Mutating a nanobody against a Streptomyces SMI1/KNR4 family protein

Target, an SMI1/KNR4 family protein from Streptomyces (possibly a single domain): MTVATPEPAVAVQAVSPAPRIVPALVNGQQVYIPCATWCITDHVAENERHLEDVAHVGPSSDLVVPGGEPGYRLLADARLGADLFAPVLEERAPFVVIDDGSEGFHLTPQQAWQFVERLTAFAEQVRALAASIDA

Starting nanobody (each chain is numbered sequentially): QVQLQESGGGLVQPGGSLRLSCAASGLTVRNYFMSWYRQAPGKERELVATTLSSGSLIQYADSVKGRFTISRDNAKNTVSLQMNSLKPEDTAVYYCNLKINGVTSEEDYWGQGTQVTVSS

In silico complex, binder last:
Amino acid sequence: MTVATPEPAVAVQAVSPAPRIVPALVNGQQVYIPCATWCITDHVAENERHLEDVAHVGPSSDLVVPGGEPGYRLLADARLGADLFAPVLEERAPFVVIDDGSEGFHLTPQQAWQFVERLTAFAEQVRALAASIDA
Amino acid sequence: QVQLQESGGGLVQPGGSLRLSCAASGLTVRNYFMSWYRQAPGKERELVATTLSSGSLIQYADSVKGRFTISRDNAKNTVSLQMNSLKPEDTAVYYCNLKINGVTSEEDYWGQGTQVTVSS
Repeated sequence: MTVATPEPAVAVQAVSPAPRIVPALVNGQQVYIPCATWCITDHVAENERHLEDVAHVGPSSDLVVPGGEPGYRLLADARLGADLFAPVLEERAPFVVIDDGSEGFHLTPQQAWQFVERLTAFAEQVRALAASIDA
Repeated sequence: QVQLQESGGGLVQPGGSLRLSCAASGLTVRNYFMSWYRQAPGKERELVATTLSSGSLIQYADSVKGRFTISRDNAKNTVSLQMNSLKPEDTAVYYCNLKINGVTSEEDYWGQGTQVTVSS
């Protein structure tokens, strides 16, 4: 049984909480990999061809708009992501994904906070528009 | 190809309970609505309950609020409808629906339906 880790045991000297070790299939071969505590991906079912393609995905937070069937449409979603085996070390950092249904934008923590500022401003503008026509 | 399999219908007395289940297979996306609709004889099909796959949105028809509960098991891609305090007016064919409903695309899948009959 093979345990795949992006870093040797020496790297675990970091003080952050330990990741889970979970089963995965990589090109049909069973291995055990570190998995982010927030990840909901079944890495056995994922079965990527290459270890570097294994993706960690968190639960979705959804932005919906009223209307249509079944009463709402999905406008966008947000989730955590990570590529723990990415070849470039800096690319292994977790990111926020904003997905509009056609494209996923990967945001660093700094970019995510900048985006929160934009969303907050937009929500206030929509509130003002709604108030302007409310009877 | 997405396929839906419903189960759990039947005959029950007024005040009784039933639990419907719908299992989805062939899904390639993780964001979708799963819904229960019902159609009584001579009436148009109506939405009963809906849930987004994330669990972040759950809605019920006014006529079933407080009596019916929709729930999900994401590991099995299964949605259930717990129906309590059943009334004769709940008699209908109940259909499971899965809808992928984004800004630019729409896919819509239906089960074959399961009969629920509430009568003395």

All structures and outcomes here are model predictions, not experimental results.

Problem: The starting binder has no reliable pose, so its Leu52 (CDR2) and Lys99 (CDR3) have no assignable contacts. Are p.Leu52Ile and p.Lys99Leu together predicted to make it less effective at binding?

Solution: Yes, less effective. The variant also lacks a reliable pose, so contacts cannot explain the decline. The starting design remains the running best.

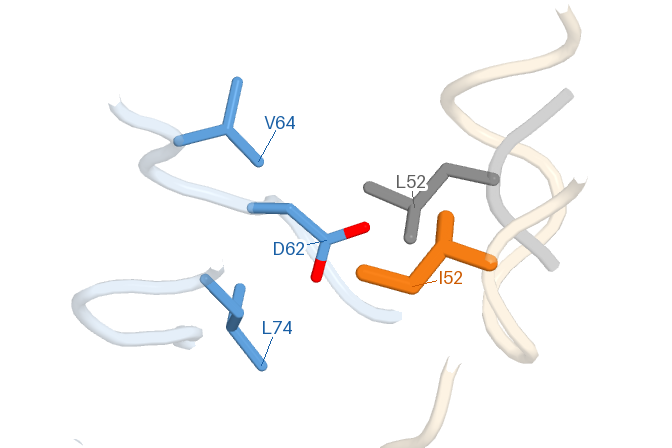
The p.Leu52Ile site with target Asp62, Val64 and Leu74; close-ups show old side chains in gray, new ones in orange and target residues in blue. Here and below, any dashes link polar atoms that lie close in one sampled model; the text counts only contacts that most of the models share.

Problem: Binder Gln59 (CDR2) likewise has no known partner. What does p.Gln59Glu do to predicted affinity?

Solution: It leaves it about the same. The added negative charge yields no dependable pose and is not kept.

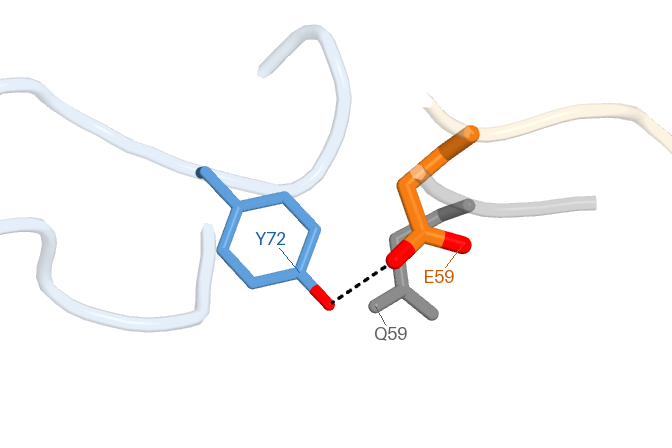
The p.Gln59Glu site with target Tyr72.

Problem: Only variants predicted to improve binding fit the budget. Does p.Gly102Trp, at a CDR3 glycine with no established contacts, qualify?

Solution: It qualifies; predicted binding goes up, and this becomes the running best. A pose emerges in which the backbone of Trp102 hydrogen-bonds to target Arg73, while the residue rests against target Leu74, Leu75, Ala76, Asp77, Asp99, Asp100 and Gly101. The broad indole ring probably supplies an anchor that glycine cannot.

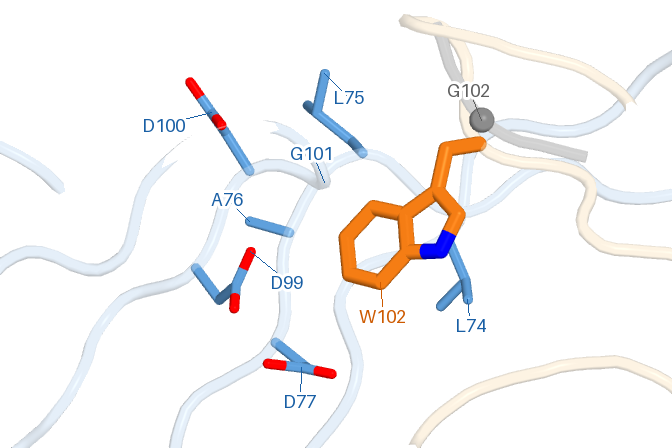
The p.Gly102Trp site with target Leu74 to Asp77 and Asp99 to Gly101.

Problem: Binder Ser54 (CDR2) hydrogen-bonds to target Asp62. Is p.Ser54Lys worth synthesizing for tighter binding?

Solution: No, it is predicted to bind far worse and is discarded. The pose becomes unreliable. Lysine might seem a natural partner for aspartate, but its long side chain may not fit here.

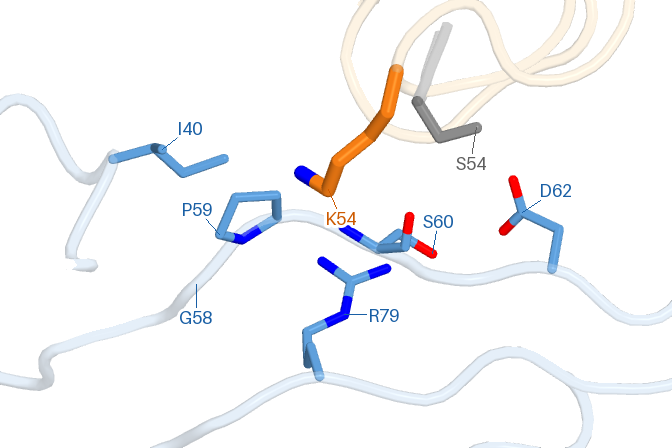
The p.Ser54Lys variant laid onto the earlier pose, with target Ser60, Asp62 and Arg79.

Problem: Binder Leu57 (CDR2) lies against target Tyr72. Does p.Leu57Val weaken predicted binding?

Solution: No, it is about equally effective. Valine keeps the Tyr72 contact and also meets target Val64, so a smaller aliphatic group seems adequate for this hydrophobic patch. Leucine stays.

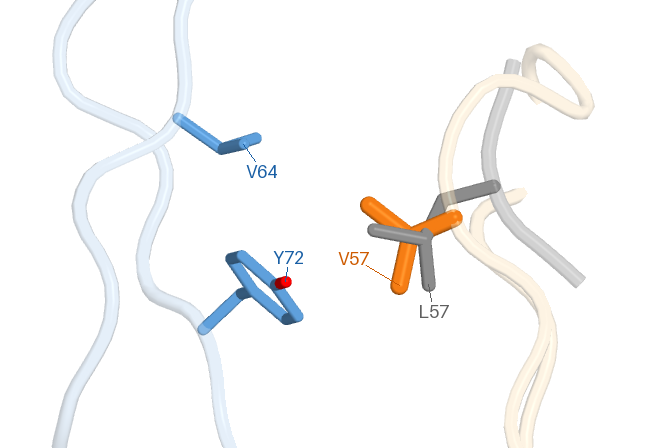
The p.Leu57Val site with target Val64 and Tyr72.

Problem: Binder Arg30 (CDR1) sits near the like-charged target Arg79, and binder Ser56 (CDR2) hydrogen-bonds to target Asp62. What do p.Arg30Leu and p.Ser56Gly do to predicted affinity?

Solution: They leave it roughly unchanged, and neither is kept. Leu30 only grazes target Val57 and Arg79, and Gly56 makes no lasting contact. Relief of the repulsion may offset the lost hydrogen bond, though contacts also shift elsewhere.

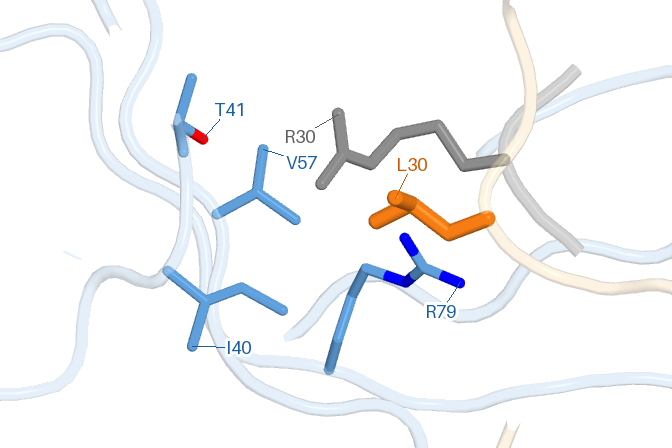
The p.Arg30Leu site with target Val57 and Arg79.

Problem: Binder Ser54 bonds to target Asp62, and binder Leu57 touches target Tyr72. Do p.Ser54Phe and p.Leu57Met together earn a place in the budget?

Solution: They do not; predicted binding drops sharply, and the pair is rejected. No credible pose remains. Crowding at position 54 would fit the lysine result, but methionine may share the blame.

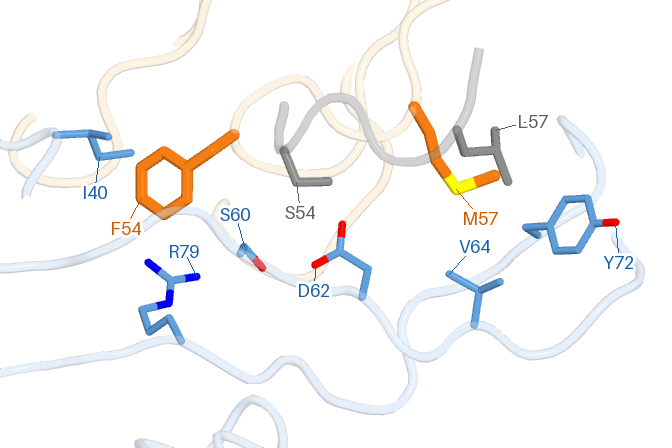
The p.Ser54Phe and p.Leu57Met sites with target Asp62, Val64 and Tyr72.

Problem: In the binder's CDR3, Lys99 lies against target Glu69 and hydrogen-bonds to its backbone, while Thr104 bonds to the backbone of target Asp100. Is p.Lys99Leu with p.Thr104Val worth making?

Solution: No, it is predicted to bind worse, so the running best stands. The pose is again uncertain. Neither new side chain can form hydrogen bonds, a plausible cause, though their effects cannot be separated.

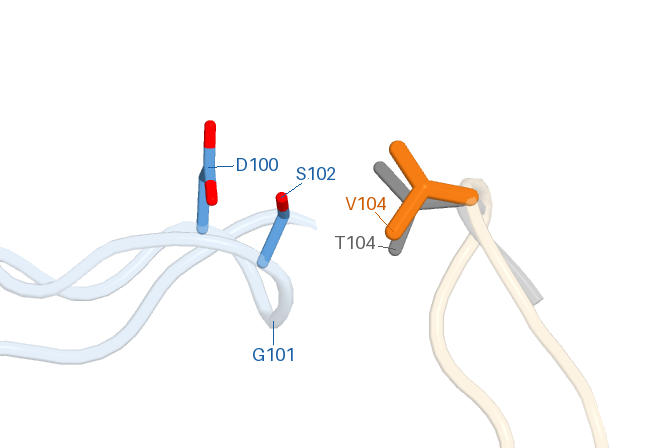
The p.Thr104Val site with target Asp100, Gly101 and Ser102.

Problem: In the binder's CDR1, Val29 has no stable target contact, while Asn31 hydrogen-bonds to target Ser60, Asp62 and Asp77 and touches Leu74. Do p.Val29Ala and p.Asn31Ser make the binder less effective?

Solution: No, it is predicted to be far more effective and becomes the running best. Ala29 makes no steady contact either. Ser31 gives up Ser60, keeps the aspartate bonds and nestles against Leu74 and Asp77. Binder Phe33 now reaches target Leu74, and binder Arg30 and Leu47 meet target Arg79 and Pro70, respectively, while some contacts fade, including the bond from binder Ser56. Smaller residues may let CDR1 seat better, but neither mutation can be credited alone.

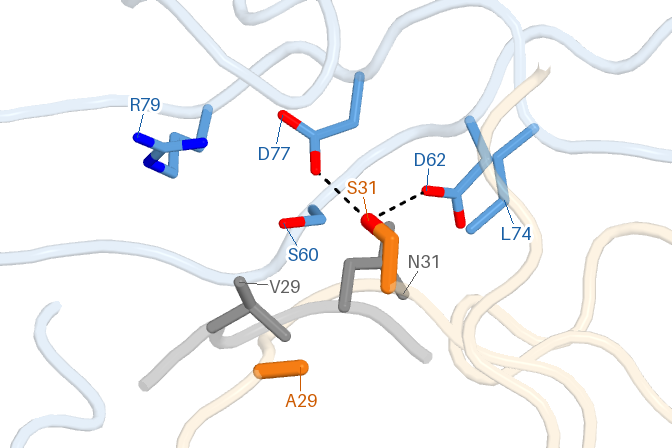
The p.Val29Ala and p.Asn31Ser sites with target Ser60, Asp62, Leu74 and Asp77.

Problem: Binder Tyr32 (CDR1) only brushes target Leu74. What does p.Tyr32Arg do to predicted affinity?

Solution: It reduces it greatly, so tyrosine stays. Arginine brushes Leu74 too, so direct contact does not explain the loss. Binder Arg30 and Ser31 change partners, and binder Leu47 leaves target Pro70, suggesting that the ring helps shape the binding surface.

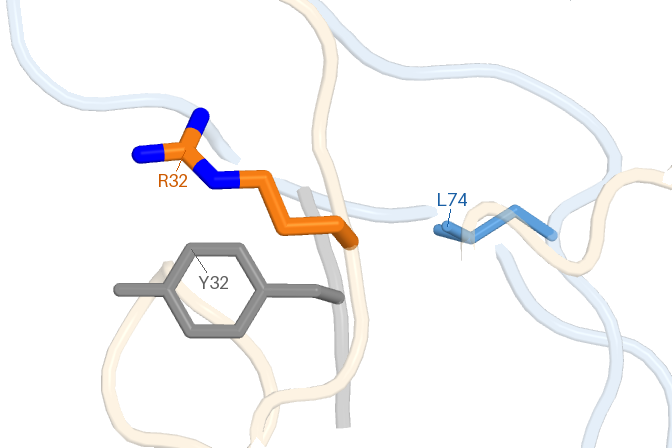
The p.Tyr32Arg site with target Leu74.

Problem: Binder Ser54 bonds to target Asp62. Binder Val103 (CDR3) touches target Leu75, and its backbone hydrogen-bonds to Arg73 and to the Leu74 backbone. Do p.Ser54Gly and p.Val103Met qualify as an improvement?

Solution: They qualify; predicted binding rises, and both enter the running best. Gly54 scarcely touches Asp62, so that hydrogen bond appears dispensable. Met103 loses the Arg73 bond but keeps the Leu74 pairing and lies along both Arg73 and Leu75. Its longer, flexible chain may cover this strand better, though the gain could come from either mutation.

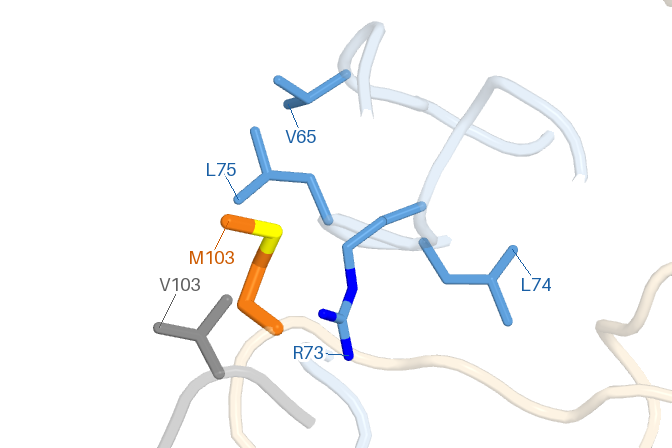
The p.Val103Met site with target Arg73, Leu74 and Leu75.

Problem: Binder Tyr32 skims target Leu74, and binder Ser56 now has no regular partner. Is p.Tyr32Met with p.Ser56Asn worth synthesizing?

Solution: No, it is predicted to bind far worse and is dropped. Met32 still skims Leu74, and Asn56 gains a hydrogen bond to the backbone of target Asp62. However, binder Arg30 and Leu52 lose contact with target Arg79 and Val64, respectively. Removing the tyrosine is the likelier cause, given the arginine result, although Asn56 may contribute.

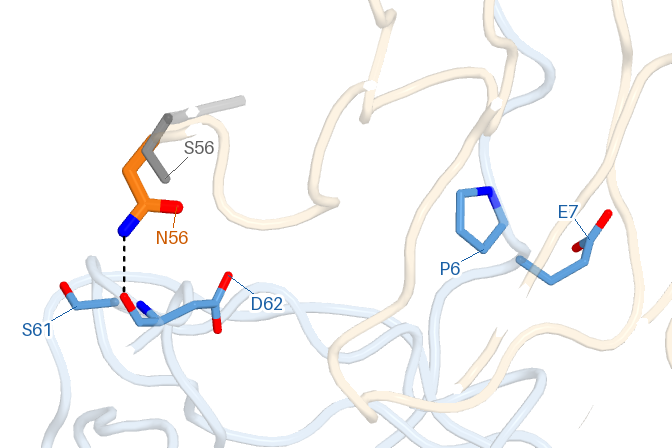
The p.Ser56Asn site with target Ser61 and Asp62.

Problem: Binder Leu52 rests on target Asp62 and Val64, and binder Leu57 on target Tyr72. Do p.Leu52Thr and p.Leu57Phe weaken predicted binding?

Solution: Yes, greatly, and both leucines stay. Thr52 hydrogen-bonds to Asp62 but loses Val64, while Phe57 contacts Val64 and Tyr72. This patch may prefer aliphatic side chains to a polar group or a bulky ring, despite the new contacts.

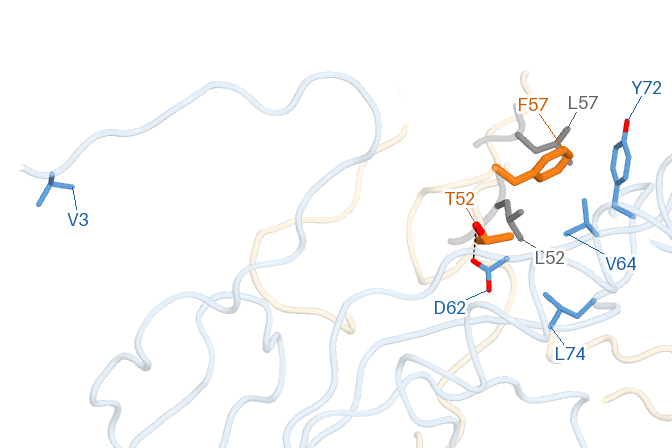
The p.Leu52Thr and p.Leu57Phe sites with target Asp62, Val64 and Tyr72.

Problem: Binder Ser105 (CDR3) makes glancing contact with target Arg73. What does p.Ser105Ile do to predicted affinity?

Solution: It reduces it, and serine is retained. Isoleucine merely grazes target Gly101, so the contacts explain little; a largely exposed hydrophobic group may be unfavorable.

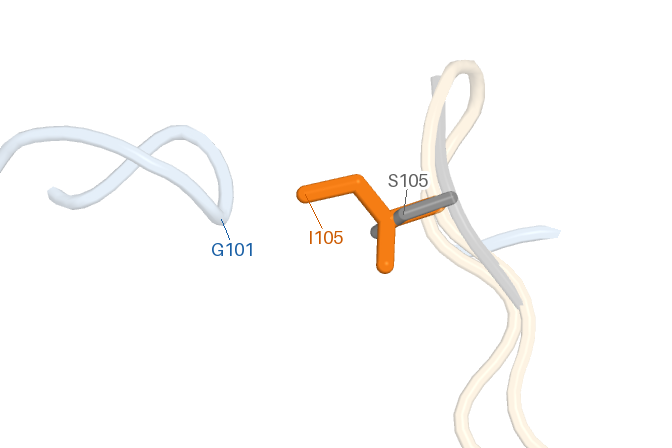
The p.Ser105Ile site with target Gly101.

Problem: Binder Leu57 touches target Tyr72. Binder Asn101 (CDR3) hydrogen-bonds to the backbones of target Glu69 and Tyr72, lies against Arg73 and pairs backbones with Leu74. Do p.Leu57Tyr and p.Asn101Glu merit the budget?

Solution: They do not; predicted binding falls steeply, and neither is kept. Tyr57 has no steady contact. Glu101 keeps the Leu74 pairing and forms a salt bridge with Arg73, but the Glu69 and Tyr72 bonds disappear, as does binder Glu106's own bridge to Arg73. Glutamate cannot donate hydrogen bonds as asparagine does, which may matter alongside the lost packing at position 57.

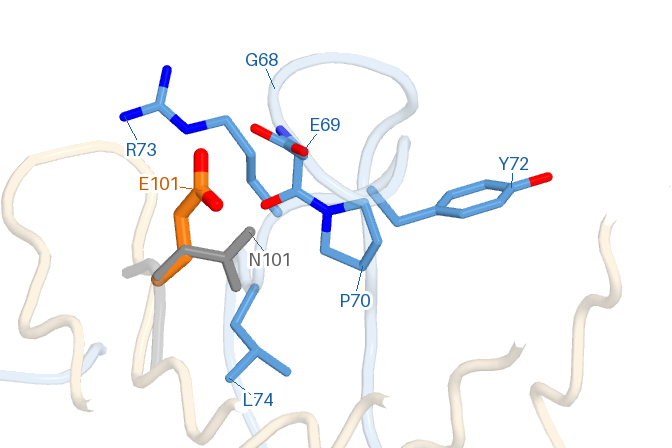
The p.Asn101Glu site with target Glu69, Tyr72, Arg73 and Leu74.

Problem: Binder Ile58 (CDR2) has no consistent target contact. Is p.Ile58Lys worth synthesizing?

Solution: Probably not; predicted binding looks unchanged, and isoleucine stays. Lysine finds no partner either, suggesting that this side chain lies outside the interface.

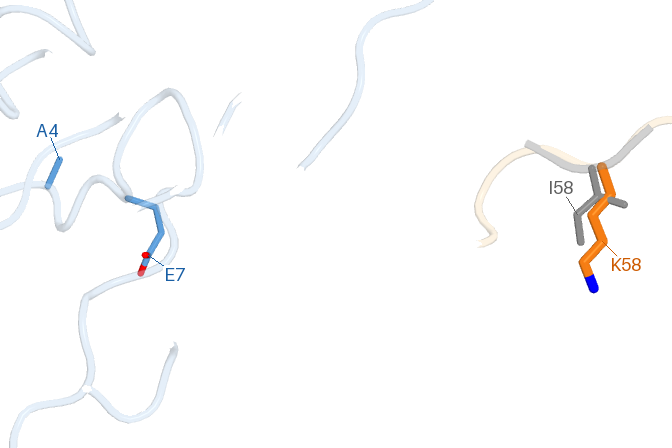
The p.Ile58Lys site with target Ala4 and Glu7.

Problem: Binder Phe33 (CDR1) sits against target Pro70, Tyr72 and Leu74, while binder Ser56 has no stable contact. Do p.Phe33Met and p.Ser56Leu make the binder less effective?

Solution: Yes, far less effective by prediction, so the running best stands. Met33 keeps Pro70 and Tyr72 but loses Leu74, and Leu56 finds no partner. Binder Leu52 and Glu106 also part from target Val64 and Arg73, respectively. The flat ring probably spans this hydrophobic surface better than methionine, though Leu56 may also cost something.

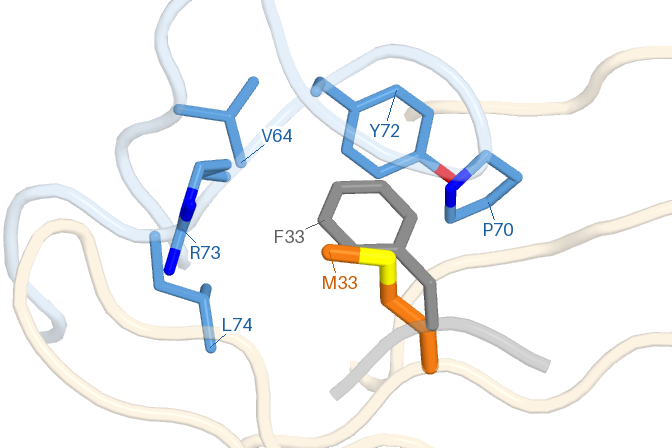
The p.Phe33Met site with target Pro70, Tyr72 and Leu74.

The overall best design carries p.Val29Ala, p.Asn31Ser, p.Ser54Gly, p.Gly102Trp and p.Val103Met. It is predicted to bind far better than the start, with moderate confidence in the interface.

Final sequence: QVQLQESGGGLVQPGGSLRLSCAASGLTARSYFMSWYRQAPGKERELVATTLSGGSLIQYADSVKGRFTISRDNAKNTVSLQMNSLKPEDTAVYYCNLKINWMTSEEDYWGQGTQVTVSS

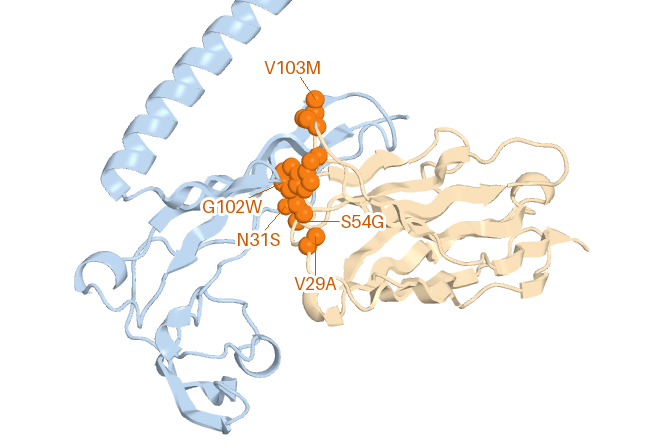
The final complex, with the target in pale blue, the binder in pale orange and side chains that differ from the start as orange spheres.

The predictions favor a binder whose CDR3 pairs backbones with target Leu74. Binder Trp102 supplies a large anchoring ring, Asn101 a neutral amide for the target's backbone, Met103 flexible packing, and Glu106 a charge opposite target Arg73. Binder Lys99 lies against target Glu69 and Pro70.

Around target Val64, Pro70, Tyr72 and Leu74, the predictions favor an aromatic ring at binder position 33 and aliphatic side chains at 52 and 57. They also favor a small hydrogen-bond donor at 31 for target Asp62 and Asp77, alanine at 29, tyrosine at 32 and little or no side chain at 54. Several of these preferences rest on paired mutations.

The predictions disfavor bulk at binder position 54, replacing Tyr32 and isoleucine at 105. Less certainly, they disfavor rings at 57, leucine at 99 and glutamate at 101. A new hydrogen bond or salt bridge is no guarantee of better predicted binding when existing contacts are lost with it.